Antibody variants against a DUF4878 domain-containing protein

The target was a DUF4878 domain-containing protein from Bacteroidota, with this sequence: MKKTGFFALCILIMAASCSRQQNPTGIARDFLQAFFSSDYQQAREYAAPELFEILDQTQAILDSLEEVEYEEVKSYLSAINITVEDPEEVTKDTVRLRYRVEFSRLPEPGESTLSLRKIKGTWKVYALD

The starting antibody Fv, numbered sequentially along each chain, was: VH: QVQLQESGPGLVKPSETLSLTCTVSGFSVSGAPWHWVRQAPGKGLEWLGVIVLYGGTFYNTPFTSRLTISVDTSKNQFSLKLSSVTAADTAVYYCARFNKDGIQHWGQGTLVTVSS VL: EIVLTQSPDFQSVTPKEKVTITCRASQSVSNKLHWYQQKPDQSPKLLIKHASTLLSGIPSRFSGSGSGTDFTLTINSLEAEDAATYYCQQASGLTKTFGQGTKLEIK

Modelled complex:
Amino acid sequence: MKKTGFFALCILIMAASCSRQQNPTGIARDFLQAFFSSDYQQAREYAAPELFEILDQTQAILDSLEEVEYEEVKSYLSAINITVEDPEEVTKDTVRLRYRVEFSRLPEPGESTLSLRKIKGTWKVYALD
Amino acid sequence: QVQLQESGPGLVKPSETLSLTCTVSGFSVSGAPWHWVRQAPGKGLEWLGVIVLYGGTFYNTPFTSRLTISVDTSKNQFSLKLSSVTAADTAVYYCARFNKDGIQHWGQGTLVTVSS
Amino acid sequence: EIVLTQSPDFQSVTPKEKVTITCRASQSVSNKLHWYQQKPDQSPKLLIKHASTLLSGIPSRFSGSGSGTDFTLTINSLEAEDAATYYCQQASGLTKTFGQGTKLEIK
């Protein structure tokens, strides 16, 4: 059964890709990591179109800061910690989950929810609260 | 078109906390730099502080122990709390949107008098 | 803290004259200096950003110059409506500061 080794490798690669695309918690964590560390281009990869204007507006605000403010903001965003709770199913194609973001240099953690919907078999973040 | 409107009590007793709110219209309060500036009667402008992305704050040195600026996204507002006020804190208070191009949007200002 | 000192504190001026207001910073602010006009009982209005860039809608009789520590606001051919208090403001550091103001009155 020598074909089993090669075929199993291809299946494992496909299964890992499908599992990541079907894992709303993983997508949420990757989005939150990118968003709160000000990598809005990467955050866009995990976002539904409903968020694109928000991402663009937030990038523009960051780009509008004075140089010293920009550097300080990038500094306190460089070390963050994301905690994501188990998803709550709203519909079979929509989940909501709670998250916590800790910034090493800011006194208060952020806590809120985000919502994801499935688009063509892939989970995307469509709302931040 | 961004519009800013200050609200809060016009009279505050000495030693109490001055609390003001700025309601933002035409723009989301999230993530944008938001400033407070004040002007004592007959005096110049004094910058108080700013809140930036994700709750980062920078305060003018004399106010670091008494000043808190915060955001309430559910009401699209940001606010000022100044503790332990004295008559020296009597001023017109402005909320403002400031970026690298200067302060292009100011509220109308609200007078707060600190008096017994 | 970056201190901005304006000169003069007050000037009584005749219409059509050229007016010069100076702002000196205690340390370099590069070009991160803005000029505001405030008329009585009004919020301030931004006139000039980055030392010399005139805002849209501001009359061309206003101009700004300077960099580093020494800055100038000039009003060529003063109009009666220019009676106001003028403030410089630096944005070079995390804390912002204003000059003490220069009040212009019409003679």

All structures and shifts in binding described here came from a structure prediction model and its scoring of each interface, not from measurement.

The first mutant carried heavy-chain Y54L. The tyrosine had nestled among the target's F35, F36, L77 and F103, with hydrogen bonds to Y40 and the F35 backbone. This mutant ranked far worse, so the starting design remained the template, the best design so far and the base for the next change. No reliable binding pose emerged, but leucine was probably a poor substitute for a broad ring in this largely aromatic pocket.

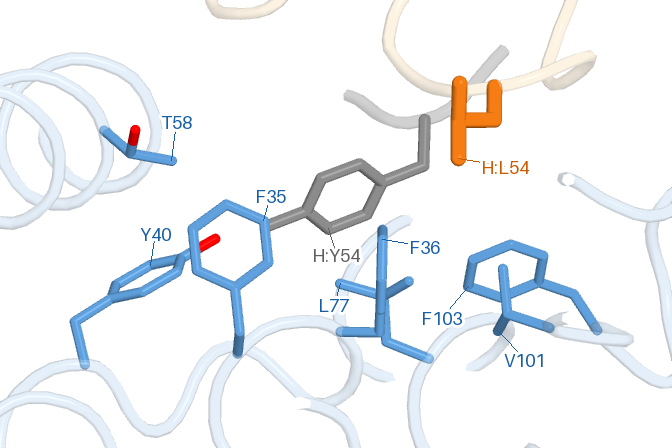
Heavy-chain Y54L is overlaid on the earlier pose, with the old side chain gray, the new one orange, and target residues including F35, F36, Y40 and F103 blue. Here and below, any dashes link polar atoms that lie close in one sampled model; the discussion ignores those that don't recur across predictions.

Heavy-chain K100R replaced a lysine that lay against the target's S64 and E66 and hydrogen-bonded to the backbone of D63 and S64. It was a poorer predicted binder and was dropped. Arginine made much the same contacts, and light-chain K32 now reached target E66, so the contacts did not explain the decline.

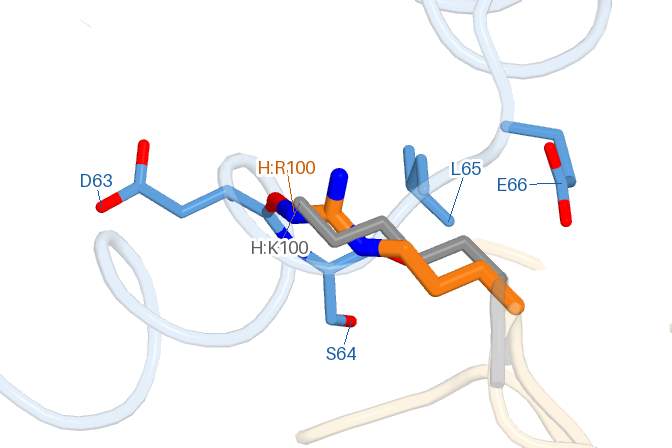
Heavy-chain K100R is shown beside target D63, S64, L65 and E66.

The next mutant combined heavy-chain Y54F in the aromatic pocket, heavy-chain D101E at a position with no stable contact, and light-chain A91L against target E66. It ranked better and became the template. F54 kept the pocket contacts without the tyrosine's hydrogen bonds, E101 grazed target S64, and L91 rested on E66, which also gained a hydrogen bond from light-chain H50. No single change could take the credit, but the tyrosine's hydroxyl appeared dispensable.

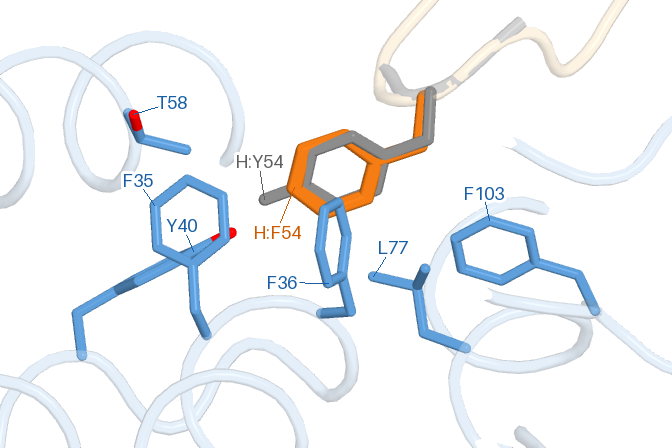
Heavy-chain Y54F is shown among target F35, F36, Y40, L77 and F103.

Heavy-chain G31R and F58V were tried with light-chain G93Y. F58 had leaned on target E72, while G31 and G93 only brushed I61 and V68, respectively. The combination was predicted to be highly damaging. R31 hydrogen-bonded to target Q57 and T58, but V58 hardly reached E72 and Y93 added little. Heavy-chain L53 also lost its backbone hydrogen bond to target Y76, and heavy-chain F54 parted from F35. These losses may have outweighed the new polar contacts.

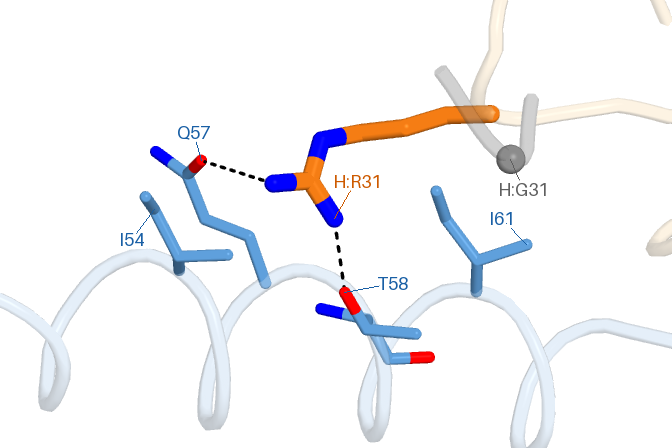
Heavy-chain G31R is shown with target I54, Q57, T58 and I61.

Heavy-chain P33L and K100Y altered a proline that touched target L65 and the lysine that ran along D63 to E66. The pair was far inferior by the score. The antibody shifted, placing L33 against target E69 and V73 and leaving Y100 in faint contact with V68. Heavy-chain contacts with S64, E72 and Y76 were lost, suggesting that the bulkier residues did not fit the original arrangement.

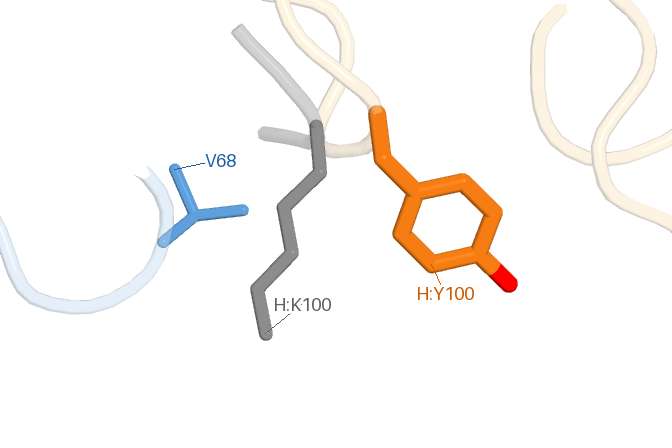
Heavy-chain K100Y is shown near target V68, with the old binder overlaid on the new pose.

Light-chain L91A returned the leucine resting on target E66 to alanine. It ranked worse, and the leucine stayed. Alanine scarcely reached E66 and light-chain L94 lost touch with target V68, although some contacts formed elsewhere. The longer side chain probably helped by covering the glutamate's nonpolar stem.

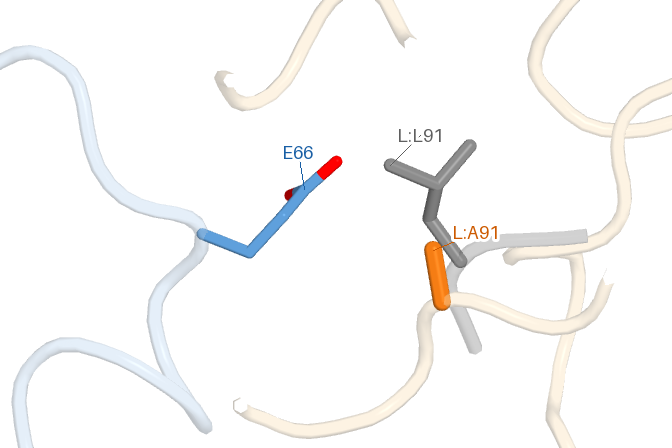
Light-chain L91A is shown next to target E66.

Heavy-chain F54Y restored the pocket tyrosine, alongside heavy-chain N99D at an asparagine that lay against target S64. The result was a much poorer predicted binder. Y54 regained its hydrogen bond to target Y40, while D99 only skimmed S64 and E66. A new negative charge near that glutamate was a plausible cause, though its effect was not isolated.

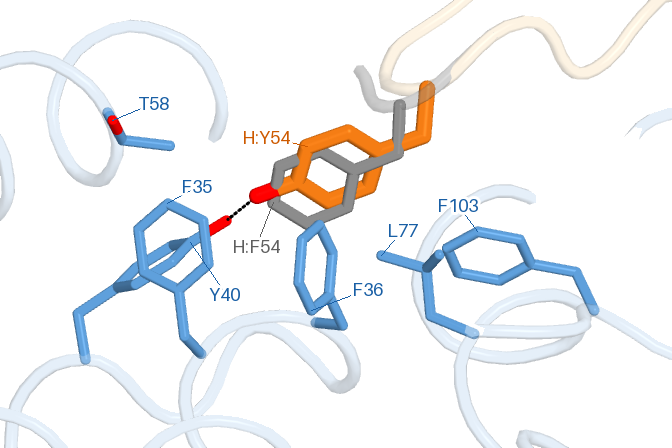
Heavy-chain F54Y is shown with target F35, F36, Y40, L77 and F103.

Heavy-chain F98R replaced a phenylalanine that had no lasting target contact in the template. The change was predicted to be advantageous and was carried forward. R98 formed a salt bridge with target E69, and heavy-chain P33 and L53 gained contact with I61, while heavy-chain N99 and K100 loosened their hold on S64 and D63. A positive charge within reach of E69 likely suited this glutamate-rich stretch.

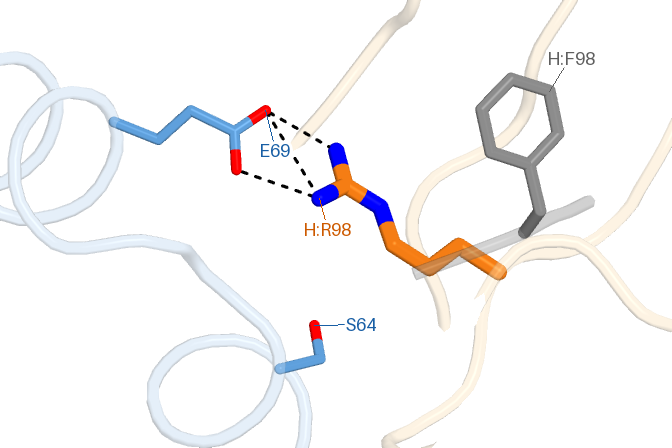
Heavy-chain F98R is shown with target S64 and E69.

Light-chain H50R exchanged the histidine that hydrogen-bonded to target E66. This mutant was inferior by the score and was set aside. The arginine found no steady partner, so a complementary charge apparently could not stand in for a well-placed hydrogen bond.

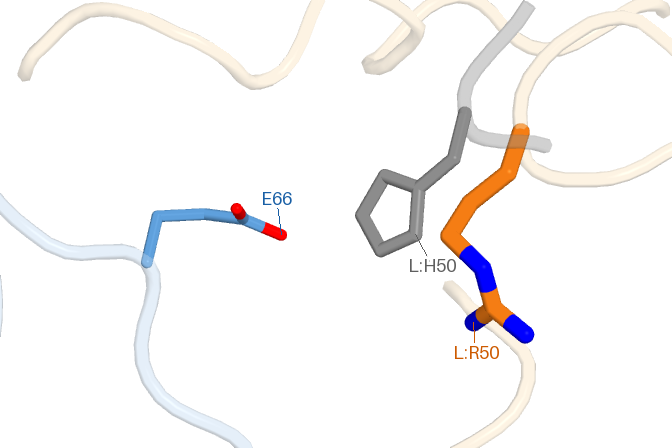
Light-chain H50R is shown near target E66.

Heavy-chain L53Y and G56Y came next. The leucine had contacted target I61, L62 and V73 and made a backbone hydrogen bond to Y76, while the glycine lightly touched Y76 and L106. The mutant ranked far worse. Y53 hydrogen-bonded to target S38 and Y40, and Y56 lay on V73 and Y76, but heavy-chain F54 lost F103 and light-chain H50 lost its bond to E66. Making room for the two rings may have disturbed more valuable contacts.

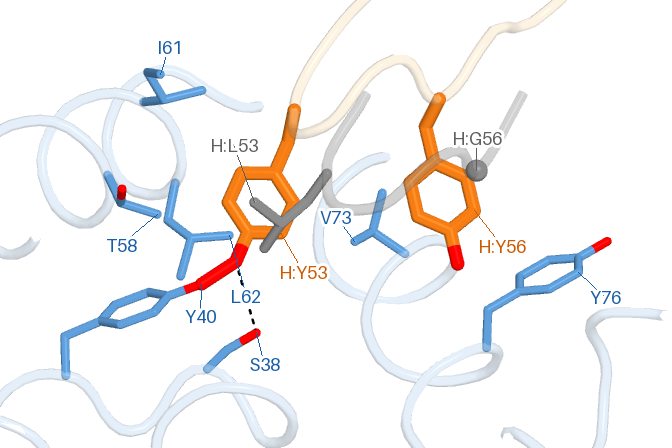
Heavy-chain L53Y and G56Y are shown among target S38, Y40, I61, L62, V73 and Y76.

Another mutant paired heavy-chain G31E, at a glycine that grazed target Q57 and I61, with heavy-chain K100N, at a lysine that by now had no stable contact. It was predicted to be strongly damaging. Neither new residue engaged firmly, and contacts elsewhere with target E66, E72 and V73 were lost. Both changes made the antibody more negative, which was probably unfavorable opposite an acidic surface.

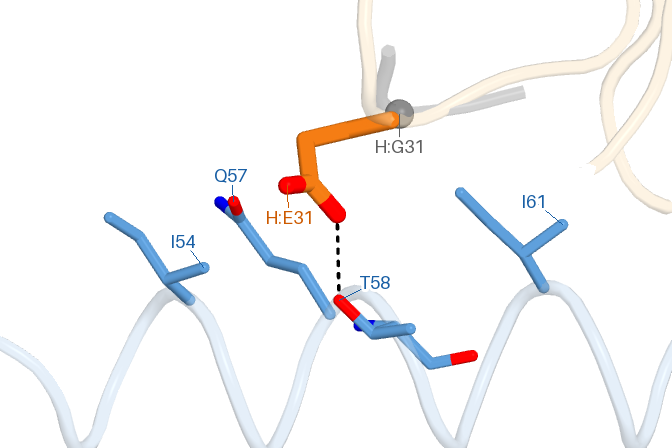
Heavy-chain G31E is shown beside target I54, Q57, T58 and I61.

Heavy-chain S30T, at a serine just touching target I61, was combined with light-chain H50R, at the histidine bonded to E66. This was a poorer predicted binder than the template. T30 stayed peripheral and R50 again lacked a partner. Since H50R had also ranked worse alone, it was the likelier cause.

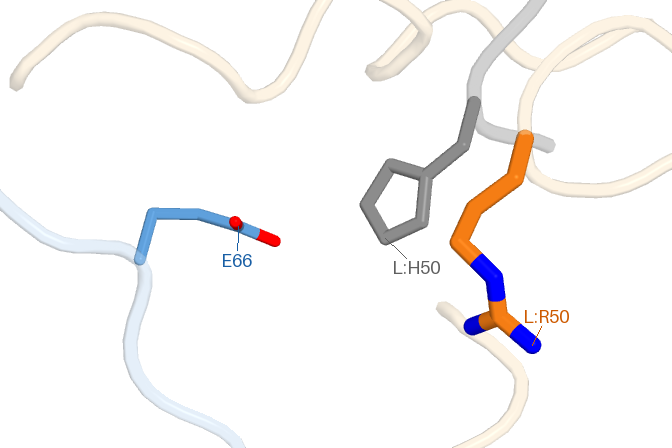
Light-chain H50R is shown with target E66 in the double mutant.

Heavy-chain L53A, F54W and N99D were made together. L53 had contacted target I61, L62, V73 and Y76, F54 had occupied the aromatic pocket, and N99 had brushed S64. By the score, the mutant was far inferior. None of the new residues held a steady contact. Alanine may have been too small and tryptophan too large, but those effects could not be separated from that of the added charge.

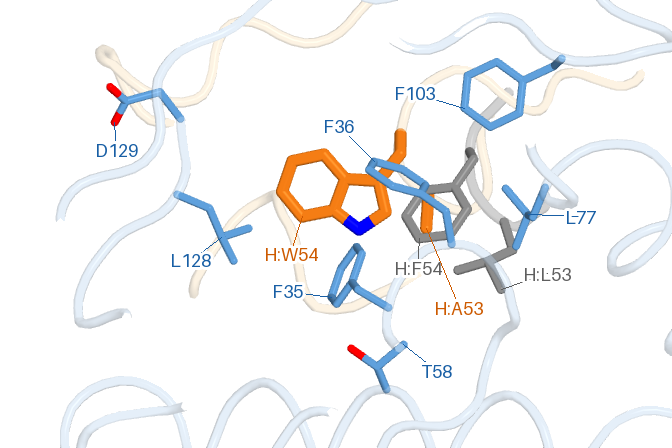
Heavy-chain F54W and L53A are shown with target residues including F35, F36, L77 and F103.

Heavy-chain G56I enlarged the glycine at the edge of target Y76 and L106, while heavy-chain E101D restored the starting residue at a position without stable contacts. The pair ranked better and gave the new template. I56 settled against target V73 and Y76 as heavy-chain L53 released them, and heavy-chain V52 gained contact with L65. D101 stayed unengaged, so hydrophobic contact with the target helix was the likelier explanation, though G56I was not tested alone.

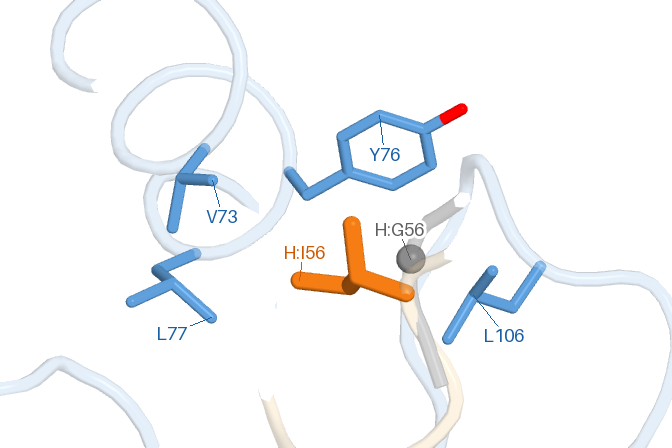
Heavy-chain G56I is shown against target V73, Y76, L77 and L106.

Heavy-chain F54I and N99D were joined by light-chain L91F. F54 had filled the pocket, while N99 and L91 made only glancing contact with target S64 and E66, respectively. Together the changes were predicted to be severely damaging. F91 pressed against E66, but light-chain K32 and H50 lost their hold on it, and neither I54 nor D99 engaged the target. As with leucine earlier, a branched side chain seemed unable to replace the ring in the pocket.

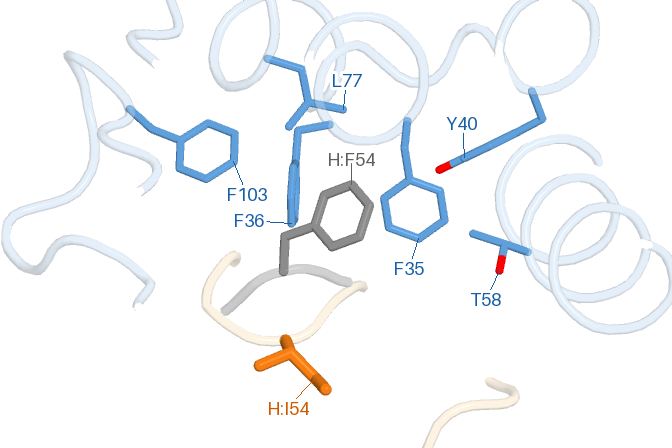
Heavy-chain F54I is shown with target F35, F36, Y40, L77 and F103.

Heavy-chain S28Q and light-chain L91I changed residues that lightly touched target Q57 and E66, respectively. They were predicted to be tolerated, ranking about level with the template, which was kept. Q28 remained marginal and I91 made fuller contact with E66, suggesting that either leucine or isoleucine could serve there.

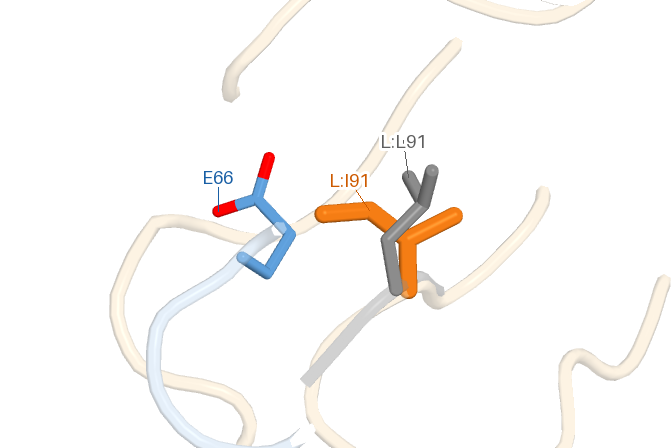
Light-chain L91I is shown beside target E66.

The best design overall carried heavy-chain Y54F, G56I and F98R with light-chain A91L. It ranked far better than the start, and its interface was predicted with confidence. Its sequence was: VH: QVQLQESGPGLVKPSETLSLTCTVSGFSVSGAPWHWVRQAPGKGLEWLGVIVLFGITFYNTPFTSRLTISVDTSKNQFSLKLSSVTAADTAVYYCARRNKDGIQHWGQGTLVTVSS VL: EIVLTQSPDFQSVTPKEKVTITCRASQSVSNKLHWYQQKPDQSPKLLIKHASTLLSGIPSRFSGSGSGTDFTLTINSLEAEDAATYYCQQLSGLTKTFGQGTKLEIK

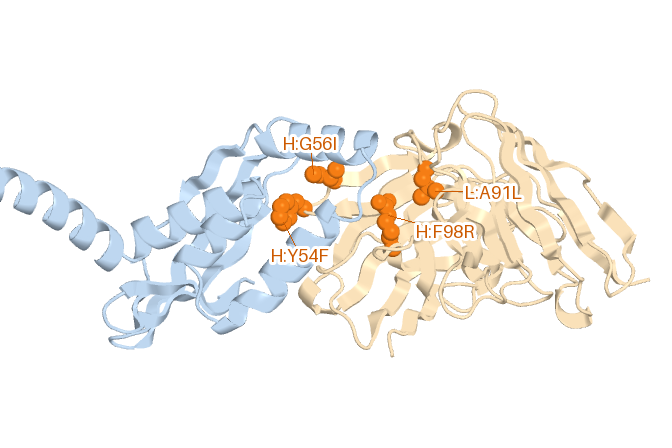
The final complex is shown with the target pale blue, the antibody pale orange, and side chains that differ from the start as orange spheres.

The predictions favored a binder that served both a hydrophobic region and an acidic stretch of this target. The pocket formed by target F35, F36, L77 and F103 suited a single aromatic ring at heavy-chain position 54, with no apparent need for a hydroxyl. Around it, the best design used nonpolar heavy-chain residues: P33 and L53 on target I61, V52 on L65, I56 on V73 and Y76, and F58 across E69, E72 and V73.

Along the acidic stretch, the predictions favored well-placed positive charges and hydrogen bond donors. Heavy-chain R98 and light-chain K96 formed salt bridges with target E69, while light-chain K32 and H50 held E66. Light-chain L94 covered target V68, E69 and E72, and leucine or isoleucine suited light-chain position 91.

The clearest things to avoid were leucine at heavy-chain position 54 and arginine at light-chain position 50 or heavy-chain position 100, each of which ranked worse alone. With less certainty, because they came only in combinations, the predictions also disfavored several other heavy-chain changes: isoleucine or tryptophan at 54, acidic residues at 31 or 99, a smaller residue at 58, and tyrosines at 53 and 56.